Fitting a minibinder to a four-helix bundle

The site on this four-helix bundle protein from Thiotrichaceae posed a problem of mixed chemistry. Leucines and aromatic rings, which favor burial, lay beside arginines and acidic side chains, which need water or a polar partner. A binder had to cover the first kind without stranding the second.

Target sequence: MNKKESAPSVPRAVQDCRELLLWMIPHLDKLPRNRRFTLGEKLENRLLIILESLVTAAYAPNKRTFLFLANRDLEVCRHLWRLCYDFRAIPLNSYQHGGKLTSRLFFL

Starting binder: NAAARILAMMYALRKAIIEWLLEILEEEDDDDAEELEEEIEYMERTLERGMAEDEEYVRELAALGGDDDDDDDDDDDDDEEQ

Folding the sequences together gives this model.
């Protein structure tokens, strides 16, 4: 009998990750289109990997490894999100920052 | 604003991960528990530092562009949308 009544509840971290994805993806769609398919997609894929790690931790005996990976991947997501938001905040038609924008994109 | 909300959700997720590790810590023996505890403390310090840094970042962004997320938010911010 595999369905004991104490079947593991969905861990809070898994629920929180799902909510983050649901809130994040529509905001990624507000990026300029060329950035949506580069930076935005990278961030989305990283979040999906985090979700996979957290779900795996729920059923794996070696939970620490997956939880550590999820935490480190979240730090990467934090920086990617800040970068995505920077691109959303910079107007596409502005020439005031053309040189700075180019330098930031290629030298970071 | 939306940038701050997403960052806050990331911190809530990291807190949930840390809480999960603390539950694992309660089941470990002394030697494994010590190493895990040190890693958890490092994660907590890193989380707090990141939160403080991001509060300043969000404030700086608002000063630069004033770009607001108005799709799912009727709050208040400036209407800088095009």
């Amino acid at each position: 009998m595999n369905k004991k009544e104490s079947a593991p509840s969905v861990p809070r971290a898994v629920q929180d990750c799902r909510e983050l994805l649901l809130w994040m993806i529509p905001h990624l769609d507000k990026l300029p289109r060329n950035r949506r398919f580069t930076l935005g997609e990278k961030l989305e894929n990283r979040l999906l990997i985090i979700l996979e790690s957290l779900v795996t931790a729920a059923y794996a005996p070696n939970k620490r490894t997956f939880l550590f990976l999820a935490n480190r991947d979240l730090e990467v997501c934090r920086h990617l999100w800040r970068l995505c938001y920077d691109f959303r905040a910079i107007p596409l038609n502005s020439y005031q920052h053309g040189g700075k924008l180019t330098s930031r994109l290629f030298f970071l | 604003n939306a940038a701050a909300r997403i960052l806050a959700m990331m911190y809530a997720l990291r807190k949930a991960i840390i809480e999960w590790l603390l539950e694992i810590l309660e089941e470990e023996d002394d030697d494994d528990a010590e190493e895990l505890e040190e890693e958890i403390e490092y994660m907590e310090r890193t989380l707090e530092r990141g939160m403080a840094e991001d509060e300043e970042y969000v404030r700086e962004l608002a000063a630069l562009g004033g770009d607001d997320d108005d799709d799912d938010d009727d709050d208040d911010d400036d209407d800088e949308e095009q």

The binder, 82 residues long, met the site with its first two helices. All structures and effects here came from computation, and none from experiment. Each round made swaps in the reference, the best binder up to that point.

Round 1. With isoleucine 17 to glutamate and leucine 21 to methionine swapped in, the binder was predicted to bind much like the reference. Glu17 left target Leu67 and hydrogen-bonded to target Asn71, while Met21 traded target Phe68 for Arg64. The pose shifted, and new salt bridges to that arginine may have offset the lost nonpolar contact.

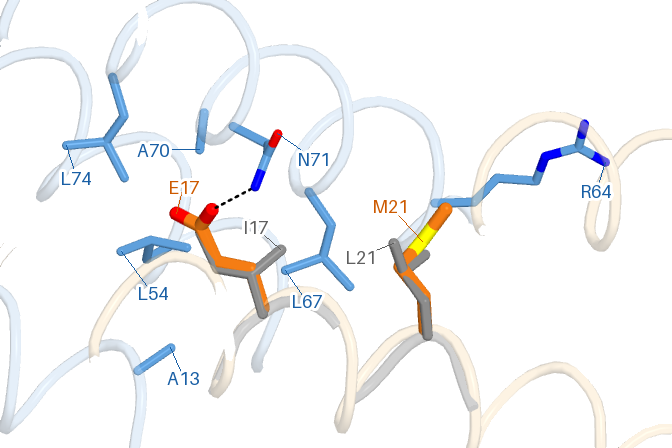
Isoleucine 17 to glutamate and leucine 21 to methionine near target Leu67 and Asn71, with old side chains gray, new ones orange and target residues blue. These views use one predicted model apiece and draw its polar contacts as dashes; the description keeps to bonds found in a majority of the models.

Round 2. The variant carrying tryptophan 20 to methionine and aspartate 32 to glutamate behaved in the model like the reference. Trp20 had covered target Pro11, Ala13, Ala57, Ala58 and Leu67; Met20 kept only Leu67 and reached Ser9 and Val10. The longer Glu32 formed a salt bridge with target Arg64, possibly compensating.

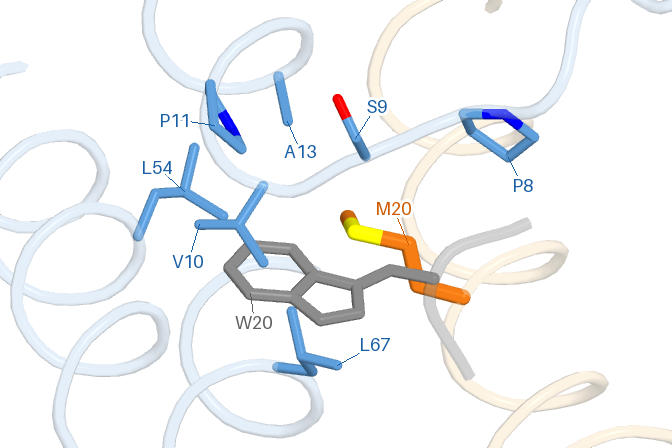
Tryptophan 20 to methionine near target Val10, Pro11 and Leu67.

Round 3. Judged against the reference, arginine 5 to lysine, aspartate 67 to leucine and aspartate 68 to tyrosine conferred no real change in predicted binding. Lys5 lay on target Trp23 as arginine had. In the binder's third helix, Leu67 found no steady partner, and Tyr68 reached target Ala89 and Arg104 without evident benefit.

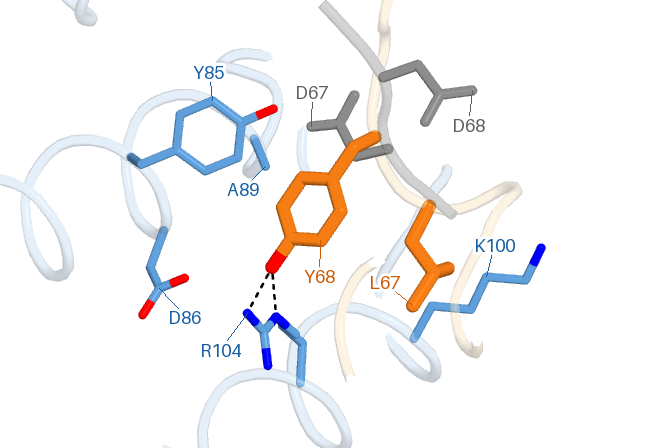
Aspartate 67 to leucine and aspartate 68 to tyrosine near target Ala89 and Arg104, with the old binder overlaid on the new pose.

Round 4. The arginine 14 to valine, leucine 36 to tyrosine variant was a weaker predicted binder than the reference. Arg14 had hydrogen-bonded to target Asn71 and paired with Glu75; valine kept only the packing on Leu74. Tyr36 retained leucine's partners, target Arg64 and Phe68. The lost polar contacts offered one explanation, though the bulkier ring could also have mattered.

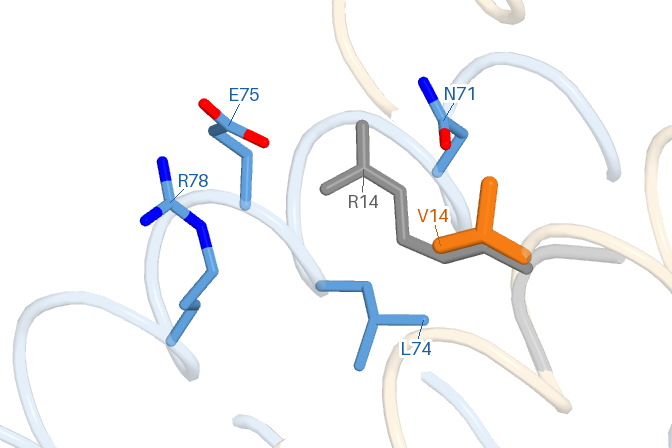
Arginine 14 to valine near target Asn71, Leu74 and Glu75.

Round 5. Swapping in arginine 14 to aspartate, leucine 21 to arginine and glycine 50 to serine left a weaker predicted binder. Asp14 switched its salt bridge from target Glu75 to Arg78, and Ser50 hydrogen-bonded to target Arg82. Arg21 reached target Asn71 but laid a charged side chain on Leu67 and Phe68, perhaps at a cost in shed water.

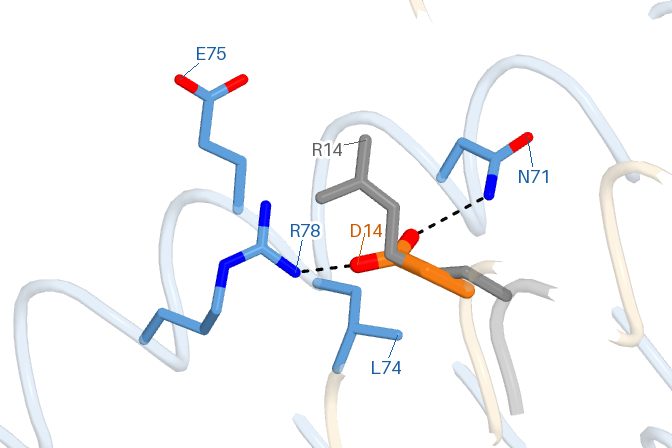
Arginine 14 to aspartate near target Glu75 and Arg78.

Round 6. The variant with leucine 21 to tyrosine, isoleucine 24 to valine and leucine 61 to glutamate behaved as a compromised binder in the model. Tyr21 gave up target Phe68 and hydrogen-bonded to Arg64, while Val24 stayed on target Lys63. Glu61 lost the packing on target Tyr85 and sat near Asp86, where like charges plausibly repelled.

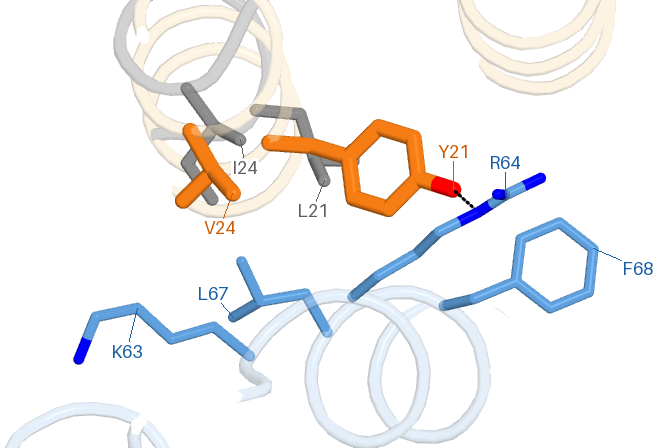
Leucine 21 to tyrosine and isoleucine 24 to valine near target Lys63, Arg64 and Phe68.

Round 7. Relative to the reference, alanine 2 to lysine, aspartate 32 to glutamine and methionine 43 to proline conferred diminished predicted binding. Lys2 touched target His27 but brought its charge near Lys30, and Gln32 stayed marginal. Pro43 kept target Phe68 and Asn71, yet proline lacks a backbone hydrogen-bond donor and may have strained the second helix.

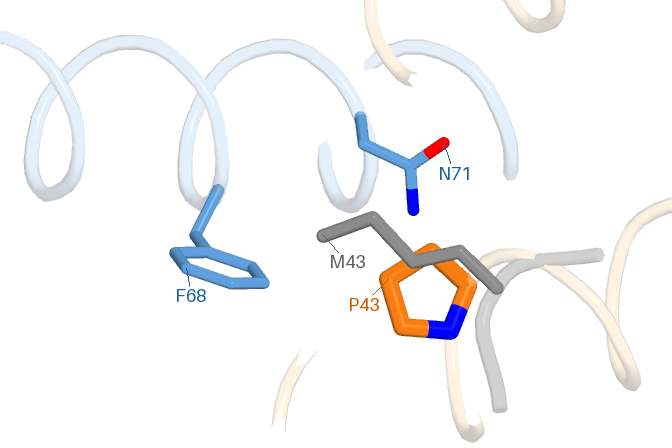
Methionine 43 to proline near target Phe68 and Asn71.

Round 8. The arginine 14 to methionine, glutamate 19 to tryptophan, methionine 43 to histidine variant was computed to bind more weakly than the reference. Met14 replaced the polar links to target Asn71 and Glu75 with packing alone, and Trp19 found no lasting contact. His43 hydrogen-bonded to target Asn71 but put a more polar group against Phe68. The cost could not be assigned to one swap.

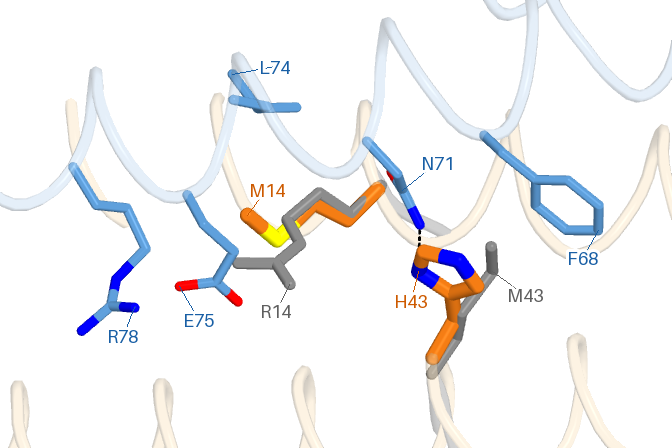
Arginine 14 to methionine and methionine 43 to histidine near target Phe68, Asn71 and Glu75.

Round 9. With alanine 12 to glycine and glutamate 53 to aspartate, the binder ended up level with the reference in predicted binding. Position 12 only grazed target Asp16 either way. Asp53 kept the salt bridge to target Arg78 and added Arg82, which binder Asp54 already engaged, so the addition may have been redundant.

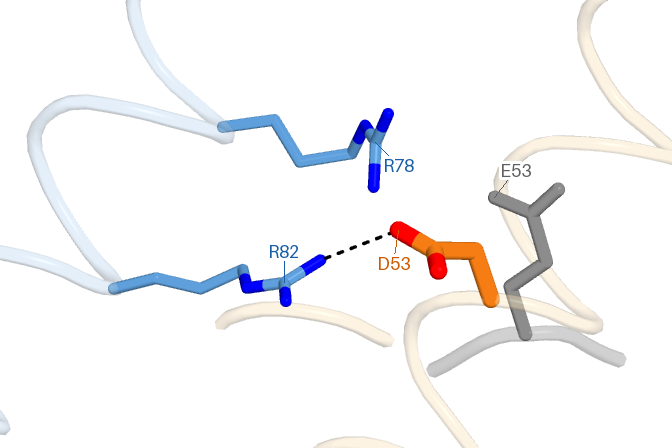
Glutamate 53 to aspartate near target Arg78 and Arg82.

Round 10. The variant combining alanine 2 to threonine, leucine 36 to glutamine and leucine 61 to phenylalanine behaved as a poorer binder in the model. Thr2 met target His27, and Phe61 extended from target Tyr85 to Ala89. The polar Gln36 lost target Phe68, a possible cost that the other swaps left unproven.

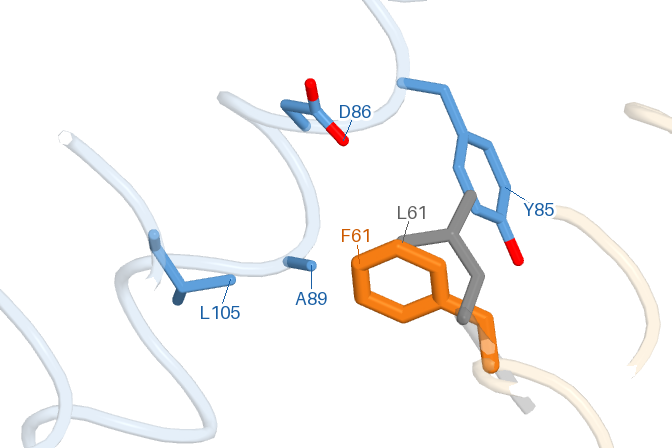
Leucine 61 to phenylalanine near target Tyr85 and Ala89.

Round 11. Against the reference, leucine 13 to phenylalanine, arginine 14 to phenylalanine and isoleucine 17 to leucine left predicted binding essentially unchanged. Phe13 reached further, to target Ile50 and Leu54, and Leu17 traded target Leu67 for Asn71. Phe14 lay across target Asn71, Leu74 and Glu75. Arginine's polar contacts were thus dispensable here, perhaps because added packing compensated.

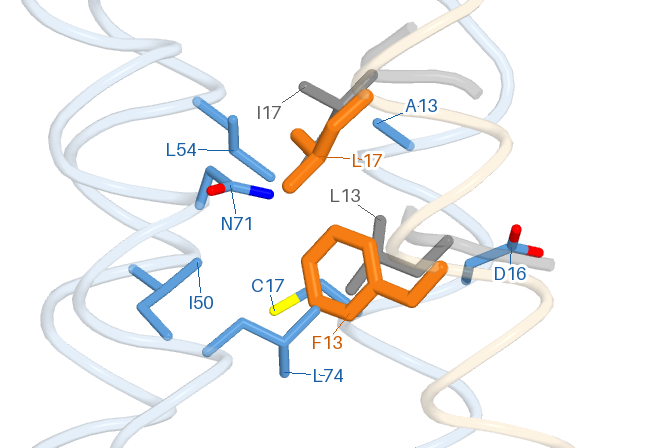
Leucine 13 to phenylalanine and isoleucine 17 to leucine near target Ile50, Leu54 and Leu74.

Round 12. The arginine 5 to glycine, aspartate 67 to tryptophan variant matched the reference in predicted binding. Gly5 abandoned target Trp23, while Trp67 settled on target Tyr85. Either the changes cancelled or neither contact mattered much.

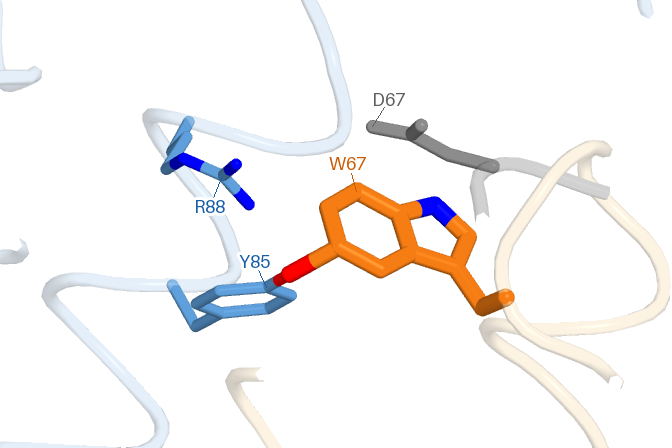
Aspartate 67 to tryptophan near target Tyr85 and Arg88, with the old binder overlaid on the new pose.

Round 13. Swapping in leucine 7 to threonine, glutamate 39 to glycine and aspartate 67 to serine left predicted binding about the same. The smaller Thr7 and Gly39 largely withdrew from target Trp81 and Phe68, respectively, and Ser67 had no steady partner. Other binder residues still covered both rings, which probably softened the loss.

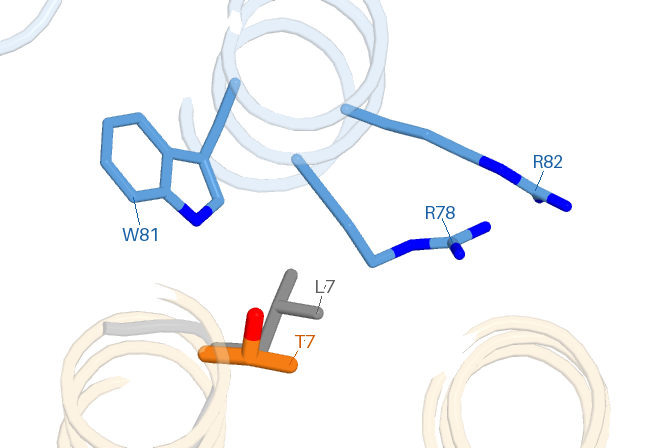
Leucine 7 to threonine near target Trp81.

Round 14. The variant with arginine 5 to glutamate and glutamate 53 to alanine behaved as the reference's equal in the model. Glu5 scarcely met target Trp23, and Ala53 lost the salt bridge to target Arg78. Both original contacts therefore seemed expendable.

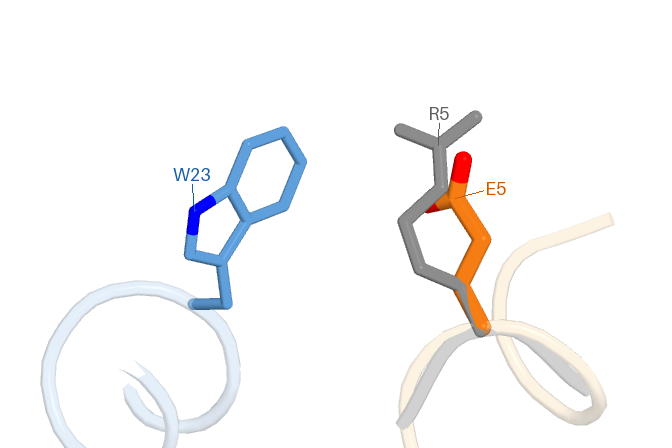
Arginine 5 to glutamate near target Trp23.

Round 15. Judged against the reference, glycine 50 to asparagine and tyrosine 57 to tryptophan conferred improved predicted binding. Glycine had hardly reached target Arg78, whereas Asn50, whose amide both donates and accepts, hydrogen-bonded to target Glu75 and Arg78. Trp57 lost a hydrogen bond to the backbone of target Arg82 but kept the one to Asp86 and spread onto Tyr85. Either swap could have driven the gain, and both passed into the new reference.

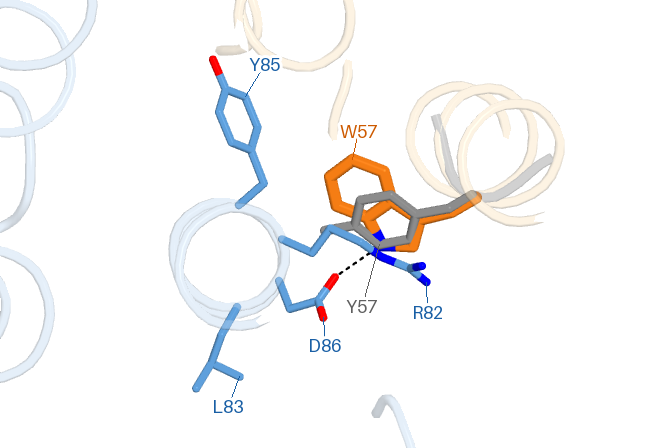
Tyrosine 57 to tryptophan near target Arg82, Tyr85 and Asp86.

Round 16. The isoleucine 6 to glycine, leucine 13 to isoleucine, aspartate 30 to glycine variant was a stronger predicted binder than the reference. Gly6 gave up most packing on target Leu20, Trp23, Met24 and Trp81. Ile13 traded target Ala13 for Leu20, binder Met10 gained target Met24, and Gly30, in a loop, made no steady contact. The helix may have settled more comfortably, but the contacts did not clearly explain the gain. All three swaps were carried forward.

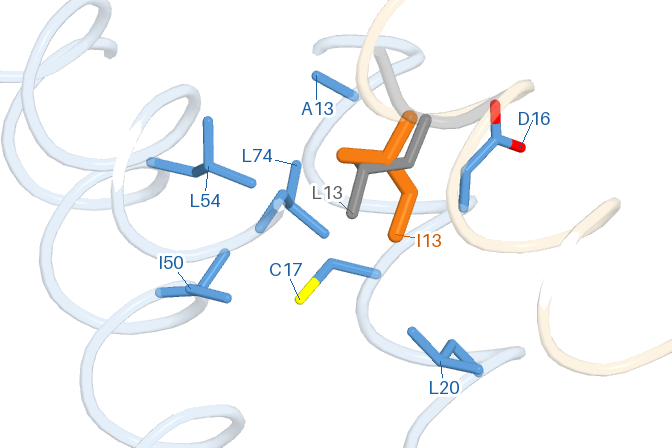
Leucine 13 to isoleucine near target Cys17, Leu20 and Leu74.

Round 17. With isoleucine 13 to tryptophan, arginine 14 to methionine and glutamate 39 to alanine swapped in, the binder ended up weaker by prediction. Trp13 reached target Leu47, Ile50 and Leu54, possibly crowding that pocket. Met14 lost the polar links to target Asn71 and Glu75, while Ala39 still touched target Phe68. More packing did not guarantee a better result.

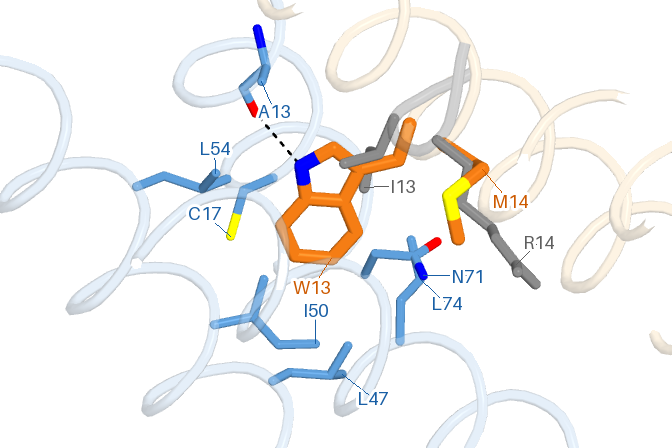
Isoleucine 13 to tryptophan and arginine 14 to methionine near target Ile50, Leu54 and Asn71.

Round 18. The variant carrying isoleucine 24 to tyrosine and aspartate 73 to arginine behaved like the reference in the model. Tyr24 kept target Lys63 and added Arg64, flexible side chains that probably offered little burial. Position 73 stayed out of steady contact.

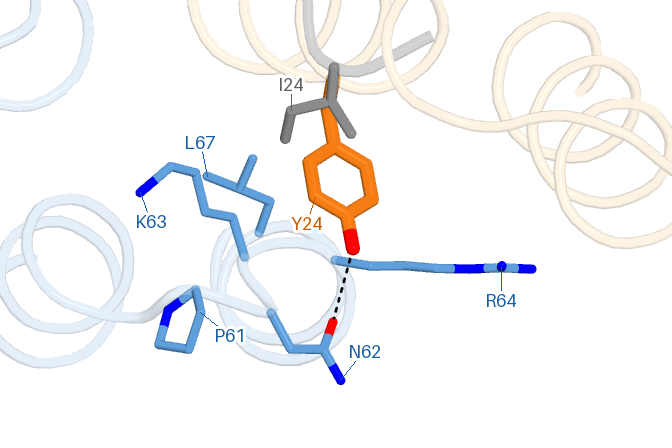
Isoleucine 24 to tyrosine near target Lys63 and Arg64.

Round 19. Compared with the reference, alanine 3 to proline and glutamate 39 to glutamine conferred no clear change in predicted binding. Pro3 lost a backbone hydrogen bond to target Tyr85 but still packed there and kept its bond to Trp81; a helix's first turn often tolerates proline. Gln39 met target Phe68 as glutamate had.

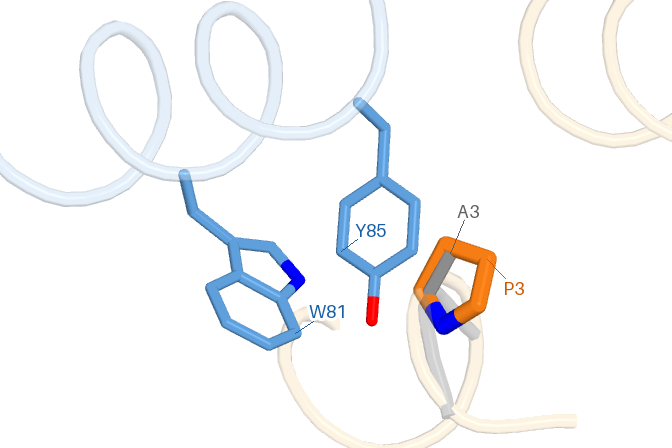
Alanine 3 to proline near target Trp81 and Tyr85.

The best design was that of round 16, carrying Gly6, Ile13, Gly30, Asn50 and Trp57. It was predicted to bind better than the start, with a confidently modelled interface.

Final binder: NAAARGLAMMYAIRKAIIEWLLEILEEEDGDDAEELEEEIEYMERTLERNMAEDEEWVRELAALGGDDDDDDDDDDDDDEEQ

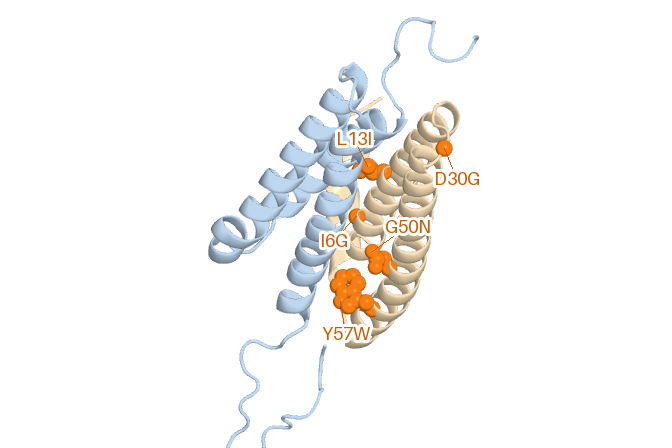
The final complex, with the target pale blue, the binder pale orange and side chains differing from the start as orange spheres.

The predictions favored a nonpolar face on the binder's first helix. Met9, Met10 and Ile13 covered the target surface spanning Leu20, Leu74 and Trp81, while Ile17, Trp20 and Leu21 surrounded target Leu67. Medium-sized nonpolar side chains seemed safest at binder positions 21, 36 and 43, beside target Phe68, and leucine at 61, against target Tyr85.

At the charged patch, the predictions favored matched partners: Arg14 for target Asn71 and Glu75, Asn50 between target Glu75 and Arg78, Asp54 for target Arg78 and Arg82, and Trp57 across target Arg82, Tyr85 and Asp86. Binder positions 5, 39, 53 and 67 tolerated variety.

Because swaps came in groups, the cautions remained inferences. The predictions argued against like charges near target Lys30 or Asp86, proline in the middle of the second helix, tryptophan at binder position 13, and giving up Arg14 without compensating packing.